Student: The target is a cellulose binding domain-containing protein from Streptomyces, perhaps only one domain of it, and the binder is an antibody Fv, a paired heavy-chain and light-chain variable domain. Here are the sequences.
Target: MTGLTAGTAYTFAVYARDAAGNRSPRSAPVNITTEDTPGGTCSVVHRATNEWPGGFQGEIVIRNTGTTAVNGWTLAFAFADGQTITNMWGGTPTQTGADVRVAAASYTAGIPAGGSVTVGFIGSKGATNTAPTAFTLNGGTCAAA
Starting Fv: VH: QVQLQQPGTDLVKPGASVKLSCKASGYILSSSQFHWVKQRPGQGLEWIGNIYLQYGETNQNEKFKNKATLTVDKSSSTAYMHLSSLTSEDSAVYYCAIYEFPNTYWGQGTTLTVSS VL: DIVMTQSQKFMSTSVGDRVSVTCKASQNVKSFVAWYQQKPGQSPKALIYSASYRYSGVPDRFTGSGSGTDFTLTISDVQSEDLTEYFCEQLYKFPYTFGGGTKLEIK

Predicted structure:
């Protein structure tokens, strides 16, 4: 398989939609276009592994789909339902409103060629808990799984 | 907990082909990837390539580009490696693996014997 | 391809000793080296990733160090079950490549 070649990243606005919302997961976060790496060099899955009234346990798997290692990373995504992160391992979160940035922990900062790392967290939620599907890694758009 | 299941042995004739399998059980994400590694008796380990479960994208060691073809069946979470034009040099243990923090999962390996 | 060299094929040690297994990369692989243990007739067992981090369930007596081109797996307080073979692997760049292995033997 051939991934997209890095260079100048393409704009989100021209993505074709797929059935699961895996296209541009936000139909272009219009005000945030950081295009340093083409899509297809990362893939991210976010899921709730446990839920209870007012809270949940989340898991984020970050995959490096490129042919060389990623050395140091920042993951960005947004929650749709007012969720907040209360505790996290595998990364250090900074959250402003719906927007979350996760800086790598020292032990997760290296992602081998074709490898992955996992970030876990405890979050708060209301009645709905829609999982994020749009992610960037070091400013490059990631494929959703 | 992920487990990787491989057949234990296979005996084939020179010139034939064989298809080795690696079935994952337990929680497997669609973004998972299978890696294949060859180990000849008394020799080190050689990485053959990987394949992503979701769409079957591959990266392969050039040494094996004309020997091994990697495929995957997403519905059964099973990776396959087709080895063609077998010779005695292909006699080895073939492992599949998933490399993931905090765990790495390895199959028990399939011992392939090519009788010359 | 990046060549990983374990210059010592065999090393002698005793239970309770401290031993260090070395691995040299032919080019800078940053910290993208893993270490594996392999007992006869078994699949490899991952010990260390990213040069210095232990996988879950690996005893504290195993430590990894190094960056760039020179890497070391150190086993403190060697146990009898540790007297087996160890491989390094670089995961910096495809194709992944392994060292030739180092067998620890009883002195």
Where does the antibody sit, and how much of this is known from experiment?

Tutor: None of it is: the structures and the rankings are all computed, and nothing here has been tested at the bench. Residues are numbered sequentially along each chain. In the starting model, the heavy-chain faces target strands around V61, R63 and G114, while the light-chain covers loops at T67 to N71 and S106 to A113. The site mixes small greasy patches, exposed backbone and one prominent positive charge, R63. Heavy-chain E100 forms a salt bridge with that arginine. The starting Fv is our first reference.

Student: Round one pairs heavy-chain F101W with light-chain Y53S. What do the old residues do?

Tutor: Both pack on target Y107, and Y53 also hydrogen-bonds to the backbone of S106. The pair ranks worse than the reference, which stays. W101 now packs on P112 instead, and S53 has no steady contact. Serine is probably too small to replace the tyrosine's contacts, though the two mutations can't be separated.

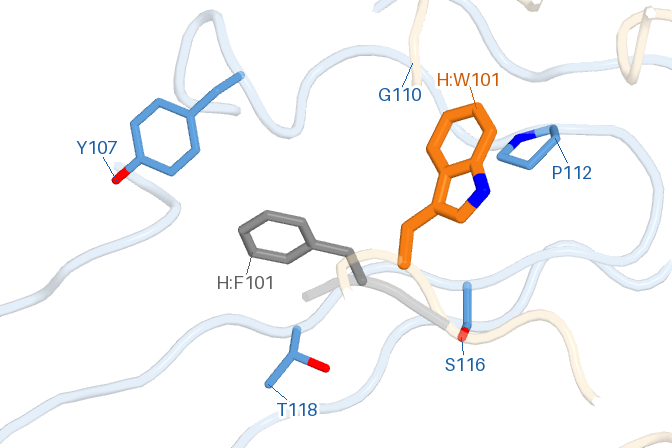
Heavy-chain F101W, with the old side chain in gray, the new one in orange and target residues Y107, G110, P112, S116 and T118 in blue. Throughout, dashed lines are the polar contacts of just the one model drawn; the discussion ignores those that don't recur across predictions.

Student: Round two is light-chain L91A alone. What does L91 touch?

Tutor: It packs on target P112 and shares a backbone-to-backbone hydrogen bond with A113. The mutation scores above the reference, so A91 is carried forward. Both contacts survive with the smaller side chain. Perhaps leucine's extra bulk isn't needed here, but the contacts alone don't explain the gain.

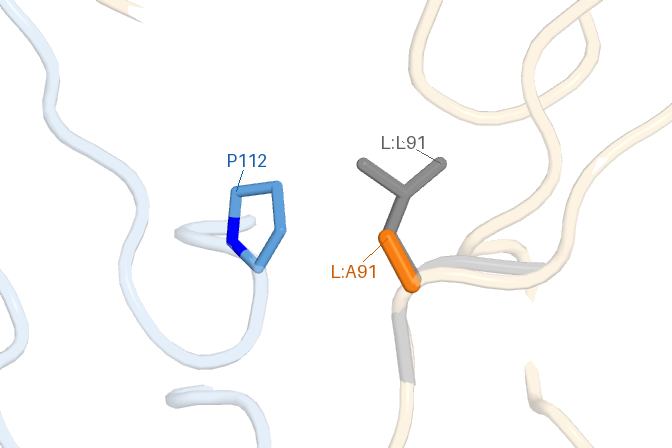
Light-chain L91A beside target P112.

Student: Round three brings three heavy-chain mutations, S30T/Q33N/P102F. What is there beforehand?

Tutor: S30 only grazes target A145, Q33 packs on G114 and hydrogen-bonds to its backbone, and P102 touches nothing steadily. Together they score far above the reference and become the new one. F102 now packs on T118, N33 keeps the bond to G114's backbone, and T30 lightly touches V45 and A145. The pose also shifts, letting heavy-chain Y27 hydrogen-bond to R47 and the backbone of S31 to R63. An aromatic ring where proline had no contact is a plausible contributor, but no variant isolates it.

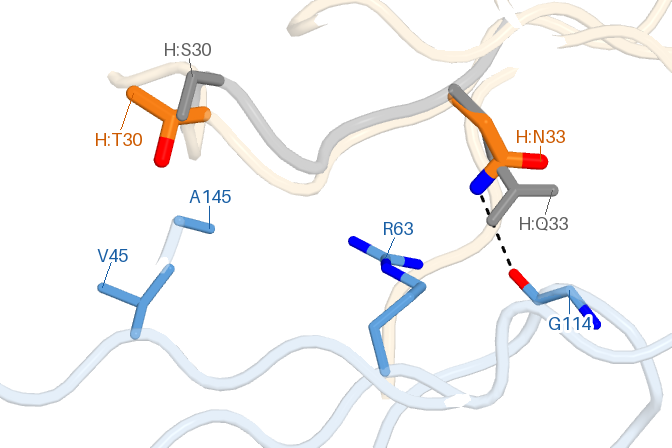
Heavy-chain Q33N and S30T near target V45, R63, G114 and A145, with the old binder laid onto the new pose.

Student: Now heavy-chain Y55G with light-chain Y96F. The second just removes a hydroxyl, doesn't it?

Tutor: Yes, and that hydroxyl matters to the contacts: Y96 hydrogen-bonds to the backbone of target A113 as well as packing on it. Y55 has no steady contact. The pair ranks far worse, and the reference stays. F96 still packs on A113 but cannot make the side-chain hydrogen bond. That loss fits the drop, although the pose shifts and Y55G may share the blame.

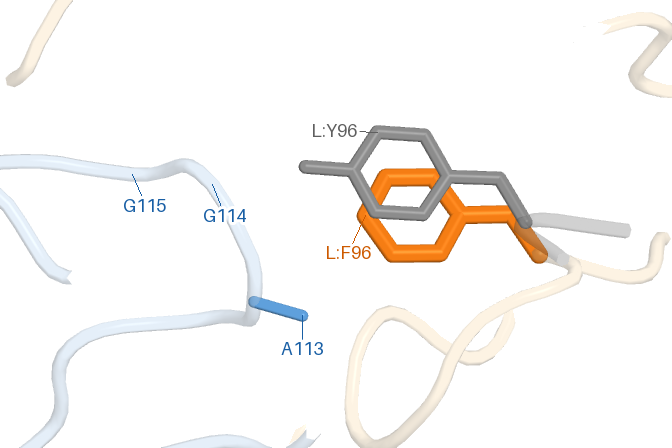
Light-chain Y96F near target A113, G114 and G115.

Student: Next, heavy-chain F101P with light-chain F32L. Where are those phenylalanines now?

Tutor: In the current reference, F101 packs on target T108, V117 and T118, and its backbone hydrogen-bonds to S116. F32 lies against A69, N71, G110, I111 and P112. The double mutant scores far below the reference, which is kept. The model finds no placement it can trust, so there are no new contacts to read. Both changes give up an aromatic ring, and this round can't say which matters more.

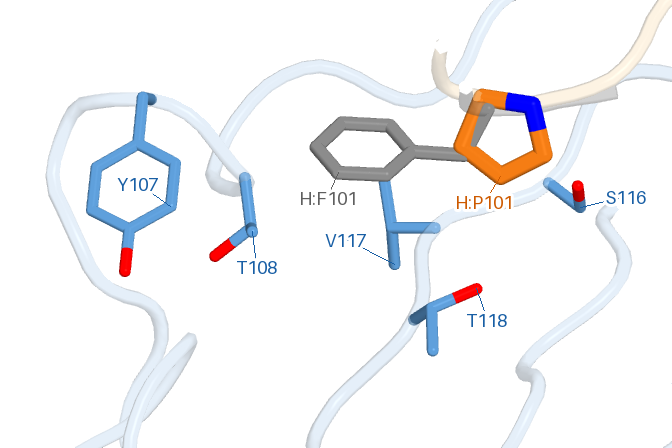
Heavy-chain F101P near target Y107, T108, S116, V117 and T118, with the variant laid onto the earlier design's pose.

Student: Then heavy-chain Y55N/E57Q with light-chain Y92L?

Tutor: Y55 and E57 make no steady contact. Y92 packs on target T68 and A69 and shares a backbone-to-backbone hydrogen bond with A69. The trio ranks far worse, so nothing is carried forward. Again the prediction yields no dependable pose. Y92L alters the only one of the three positions with direct contacts, so it is a natural suspect, but no more than that.

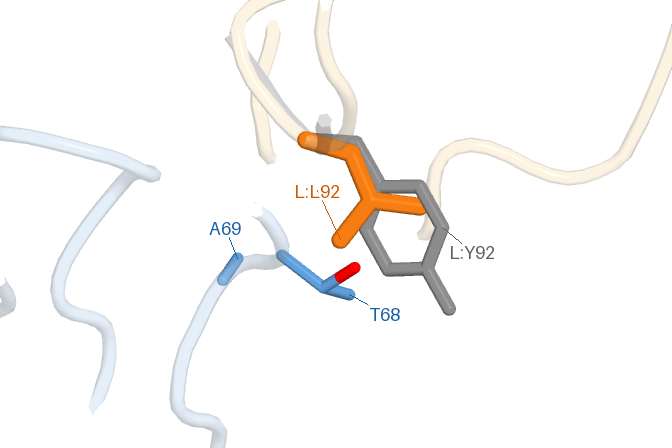
Light-chain Y92L near target T68 and A69, with the variant laid onto the earlier design's pose.

Student: Heavy-chain L29F/Y55M swaps one greasy side chain for a larger one and changes Y55 again. What does L29 hold?

Tutor: It packs on target V61, while Y55 still has no steady contact. The pair scores level with the reference, which remains. F29 also packs on V61, and M55 touches nothing steadily. Leucine and phenylalanine are both hydrophobic, which probably explains why the contact persists as the pose shifts.

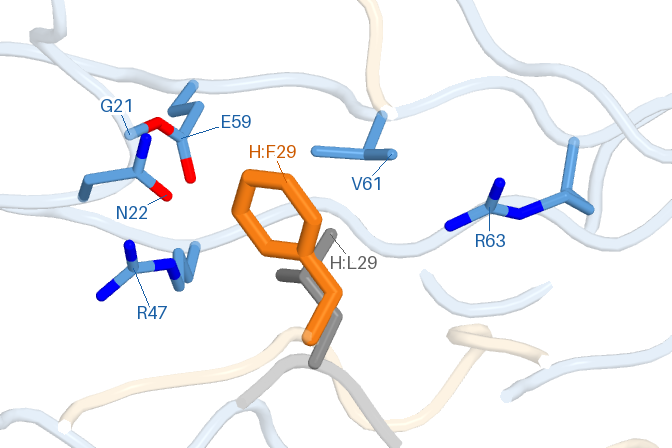
Heavy-chain L29F near target G21, N22, R47, E59, V61 and R63, with the old binder laid onto the new pose.

Student: What about heavy-chain F101L/F102M, which trades two rings for flexible hydrophobic chains?

Tutor: F101 has the contacts we just listed at T108, V117, T118 and S116, and F102 packs on T118. The double mutant ranks worse, and the reference holds. L101 keeps the backbone bond to S116 and packs on T108, P112 and V117. M102 moves to Y107 and T108, so neither residue packs on T118 now. Light-chain Y92 also loses T68. Hydrophobicity alone seems not to replace the two rings.

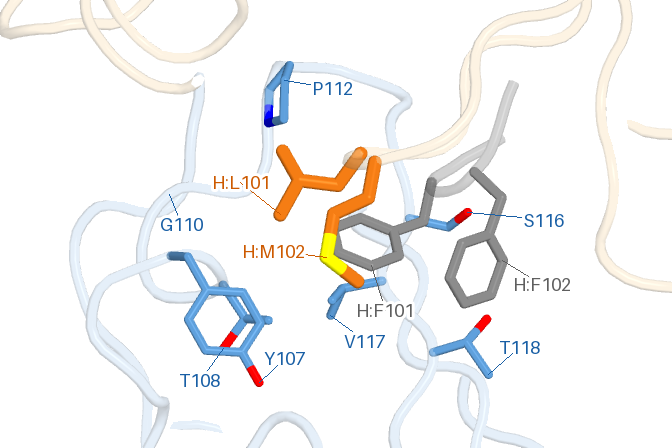
Heavy-chain F101L and F102M near target Y107, T108, G110, P112, S116, V117 and T118.

Student: Heavy-chain S31Q/N59Q/Y99F adds longer polar side chains at two positions. What are they replacing?

Tutor: S31 and Y99 each hydrogen-bond to target R63 through their backbones, and N59 just brushes T67. The trio scores far below the reference, so the reference stands. Yet Q31 gains packing on V45 and a bond to the backbone of V61, and Q59 bonds to the backbone of T65. Against that, F99 loses its backbone bond, F101 and F102 come off T118, and light-chain Y92 leaves T68. Longer side chains may have displaced contacts elsewhere, but the cause can't be pinned to one mutation.

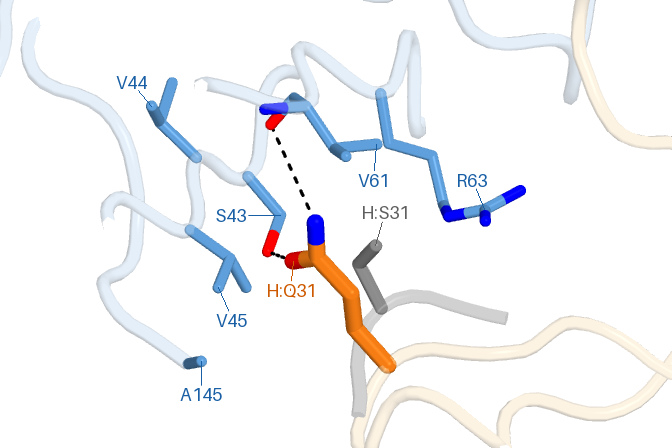
Heavy-chain S31Q near target S43, V44, V45, V61, R63 and A145.

Student: Light-chain F32L comes back, this time alone. Does that settle anything?

Tutor: It tests the ring that packs on target A69, N71, G110, I111 and P112. The single mutation ranks far worse, and the reference is unchanged. No reliable pose emerges, so this change is enough by itself to undo the prediction, whatever F101P added earlier. Leucine is hydrophobic too, so the flat aromatic ring is likely what counts.

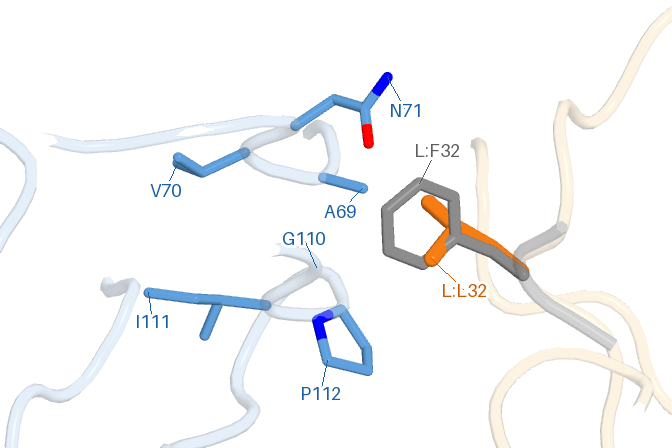
Light-chain F32L near target A69, V70, N71, G110, I111 and P112, with the variant laid onto the earlier design's pose.

Student: Heavy-chain F101L/F102Y with light-chain Y53W keeps a ring at two of the three positions. How does it do?

Tutor: Before the change, F101 and F102 share T118, and Y53 packs on target Y107. The combination scores below the reference, which stays. L101 retains its backbone bond to S116 but packs only on V117. Y102 moves to Y107 and T108, while W53 covers S106 and Y107. The smaller packing footprint of L101 fits the drop, though the other two changes may contribute.

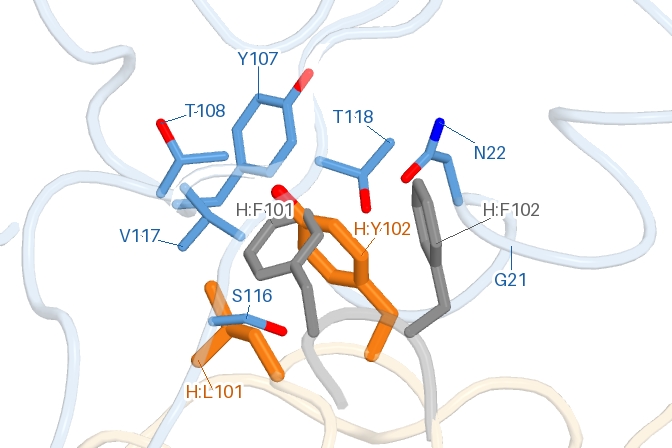
Heavy-chain F101L and F102Y near target G21, N22, Y107, T108, S116, V117 and T118, with the old binder laid onto the new pose.

Student: Heavy-chain S31D/N59Y with light-chain F32Y puts a negative charge near R63. What happens?

Tutor: Remember that S31 reaches R63 only through its backbone, N59 grazes T67, and F32 packs across the target's A69 to N71 and G110 to P112 loops. The trio ranks worse, so no mutation is kept. On paper it gains: D31 forms a salt bridge with R63 and bonds to S43, Y59 packs on T67, and Y32 hydrogen-bonds to N71 and the backbone of V70. Light-chain K93 does lose T68, but the contacts don't really explain the result.

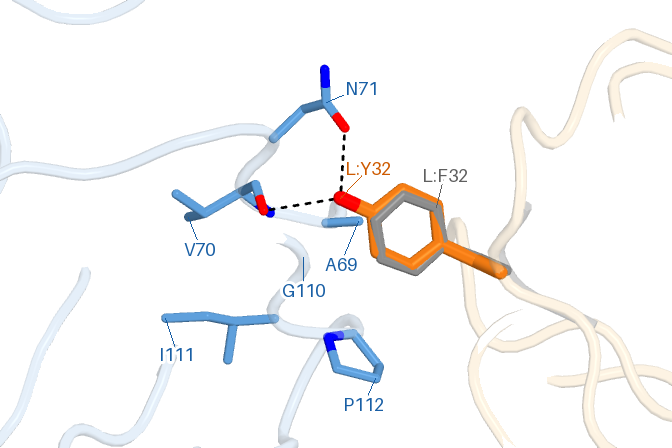
Light-chain F32Y near target A69, V70, N71, G110, I111 and P112.

Student: Now the opposite charge: heavy-chain L29R/S31K/F101V.

Tutor: The residues replaced are L29 on target V61, S31 bonded through its backbone to R63, and F101 on T108, V117 and T118. The trio scores far below the reference, which remains. R29 finds no steady contact, K31 keeps only the backbone bond, and V101 packs on V117 alone. The E100 salt bridge with R63 is gone, despite new contacts from H35 and F102. Added positive charge near R63 is probably unfavorable, but F101V may also contribute.

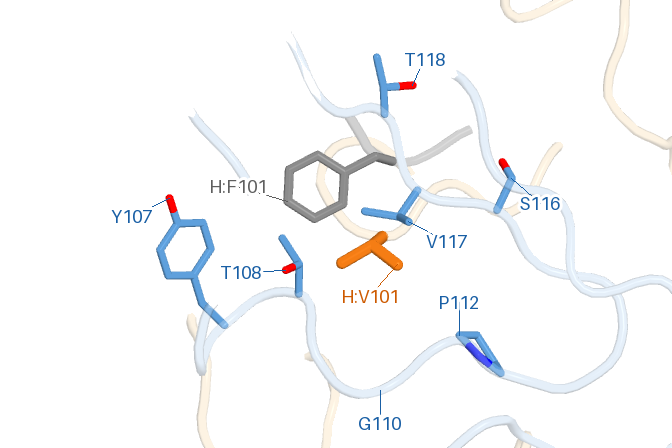
Heavy-chain F101V near target Y107, T108, G110, P112, S116, V117 and T118.

Student: Heavy-chain Y52R is a single mutation. What does Y52 touch?

Tutor: It packs on target R63 and T65. The arginine variant ranks far worse, and the reference stays. The model offers no believable pose to inspect. Replacing an aromatic ring with a positive charge beside R63 likely brings repulsion.

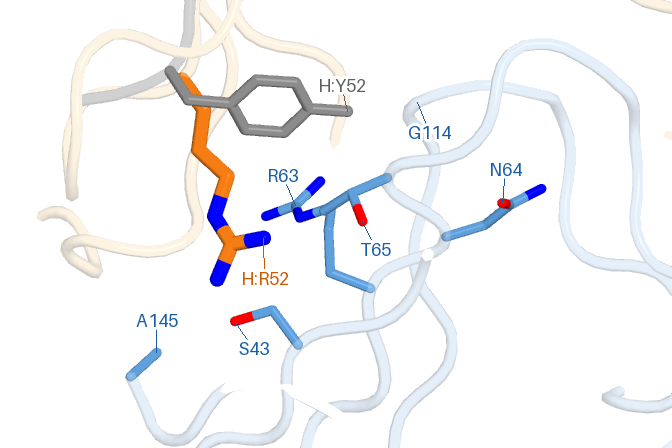
Heavy-chain Y52R near target S43, R63, N64, T65, G114 and A145, with the variant laid onto the earlier design's pose.

Student: And light-chain F32V, alone?

Tutor: The same ring is at stake, against target A69, N71, G110, I111 and P112. Valine scores far below the reference, so F32 is retained. Once more there is no trustworthy pose. Valine is hydrophobic but small and not aromatic, which probably leaves the surface poorly covered.

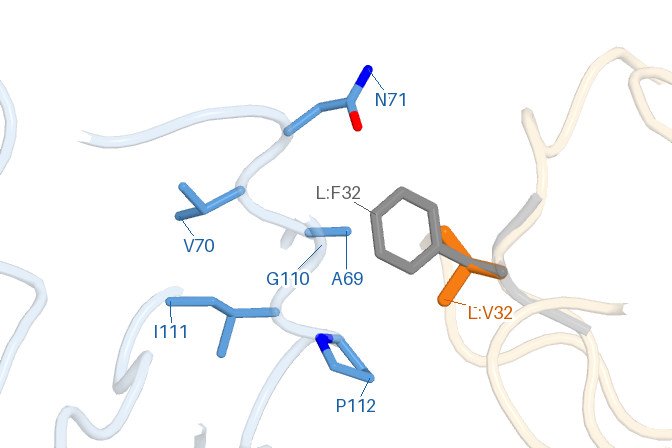
Light-chain F32V near target A69, V70, N71, G110, I111 and P112, with the variant laid onto the earlier design's pose.

Student: Heavy-chain L29S with light-chain A91L/Y92F restores the original L91. Does that cost anything?

Tutor: L29 packs on target V61, A91 on P112, and Y92 on T68 and A69. The trio ranks about even with the reference, which is kept. S29 only skims V45, V61 and R63, but L91 and F92 preserve the light-chain contacts, including both backbone-to-backbone bonds. Y92's hydroxyl makes no listed contact, so losing it is plausibly harmless.

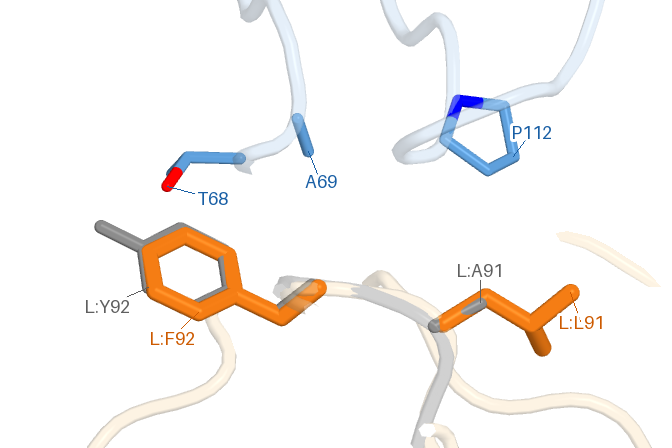
Light-chain Y92F and A91L near target T68, A69 and P112.

Student: Heavy-chain Y99P with light-chain R54Y?

Tutor: Y99 bonds to target R63 through its backbone, and R54 has no steady contact. The pair scores above the reference and replaces it. P99 keeps that backbone bond, Y54 packs on N22 and R23, and N33 regains packing on G114. There are losses too: F32 leaves I111 and P112, and A91 loses its backbone bond to A113. Swapping a positive charge for a ring near R23 may help, but Y99P isn't tested separately.

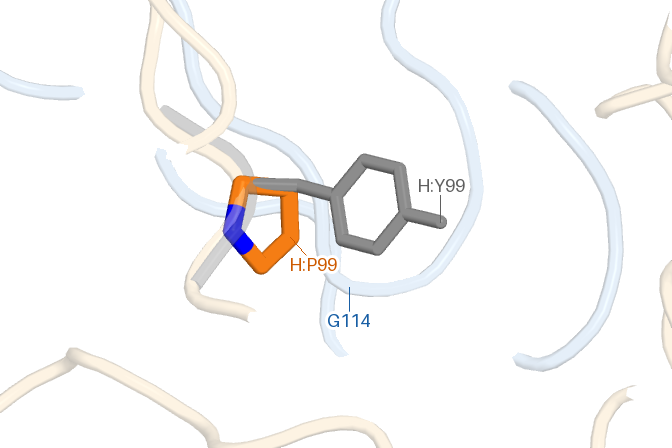
Heavy-chain Y99P near target G114, with the old binder laid onto the new pose.

Student: So which design ends up best?

Tutor: This last reference, which ranks far better than the starting Fv by prediction. It carries heavy-chain S30T/Q33N/Y99P/P102F and light-chain R54Y/L91A.
Final Fv: VH: QVQLQQPGTDLVKPGASVKLSCKASGYILTSSNFHWVKQRPGQGLEWIGNIYLQYGETNQNEKFKNKATLTVDKSSSTAYMHLSSLTSEDSAVYYCAIPEFFNTYWGQGTTLTVSS VL: DIVMTQSQKFMSTSVGDRVSVTCKASQNVKSFVAWYQQKPGQSPKALIYSASYYYSGVPDRFTGSGSGTDFTLTISDVQSEDLTEYFCEQAYKFPYTFGGGTKLEIK

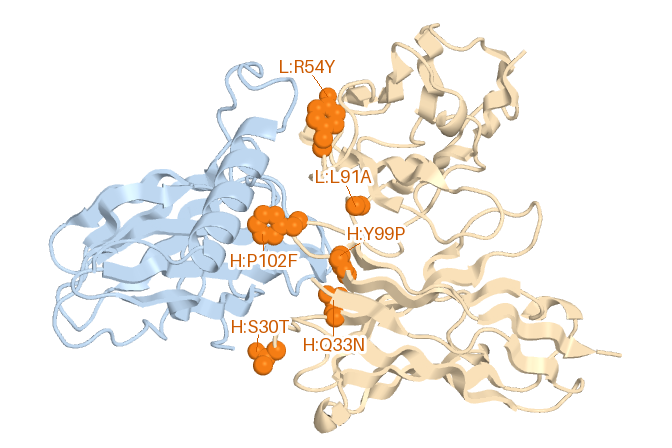
The whole final complex, with the target in pale blue, the binder in pale orange and the side chains that differ from the start as orange spheres.

Student: What does this target want from a binder, then?

Tutor: The predictions favor aromatic rings at several positions. The clearest is light-chain F32 against A69, N71 and G110: leucine and valine each fail there alone, and tyrosine appears only in a losing combination. Heavy-chain Y52, beside R63 and T65, should not become arginine. Heavy-chain F101 and F102 cover Y107, T108, V117 and T118, and every replacement tried for either phenylalanine sits in a losing round, always with other mutations. Light-chain Y96 is best left as tyrosine, whose hydroxyl reaches the backbone of A113, though its phenylalanine test was also a combination.

Around R63, the predictions favor keeping E100's negative charge and avoiding added positive charge. More negative charge isn't a sure gain, since S31D came in a losing trio. Light-chain Y54 looks useful against N22 and R23, with its credit shared with Y99P. Some places are forgiving: heavy-chain position 29 accepts phenylalanine or serine in rounds that match the reference, and light-chain position 91 works with alanine or leucine. Above all, extra contacts don't guarantee a better rank, so judge a mutation by what the whole interface keeps.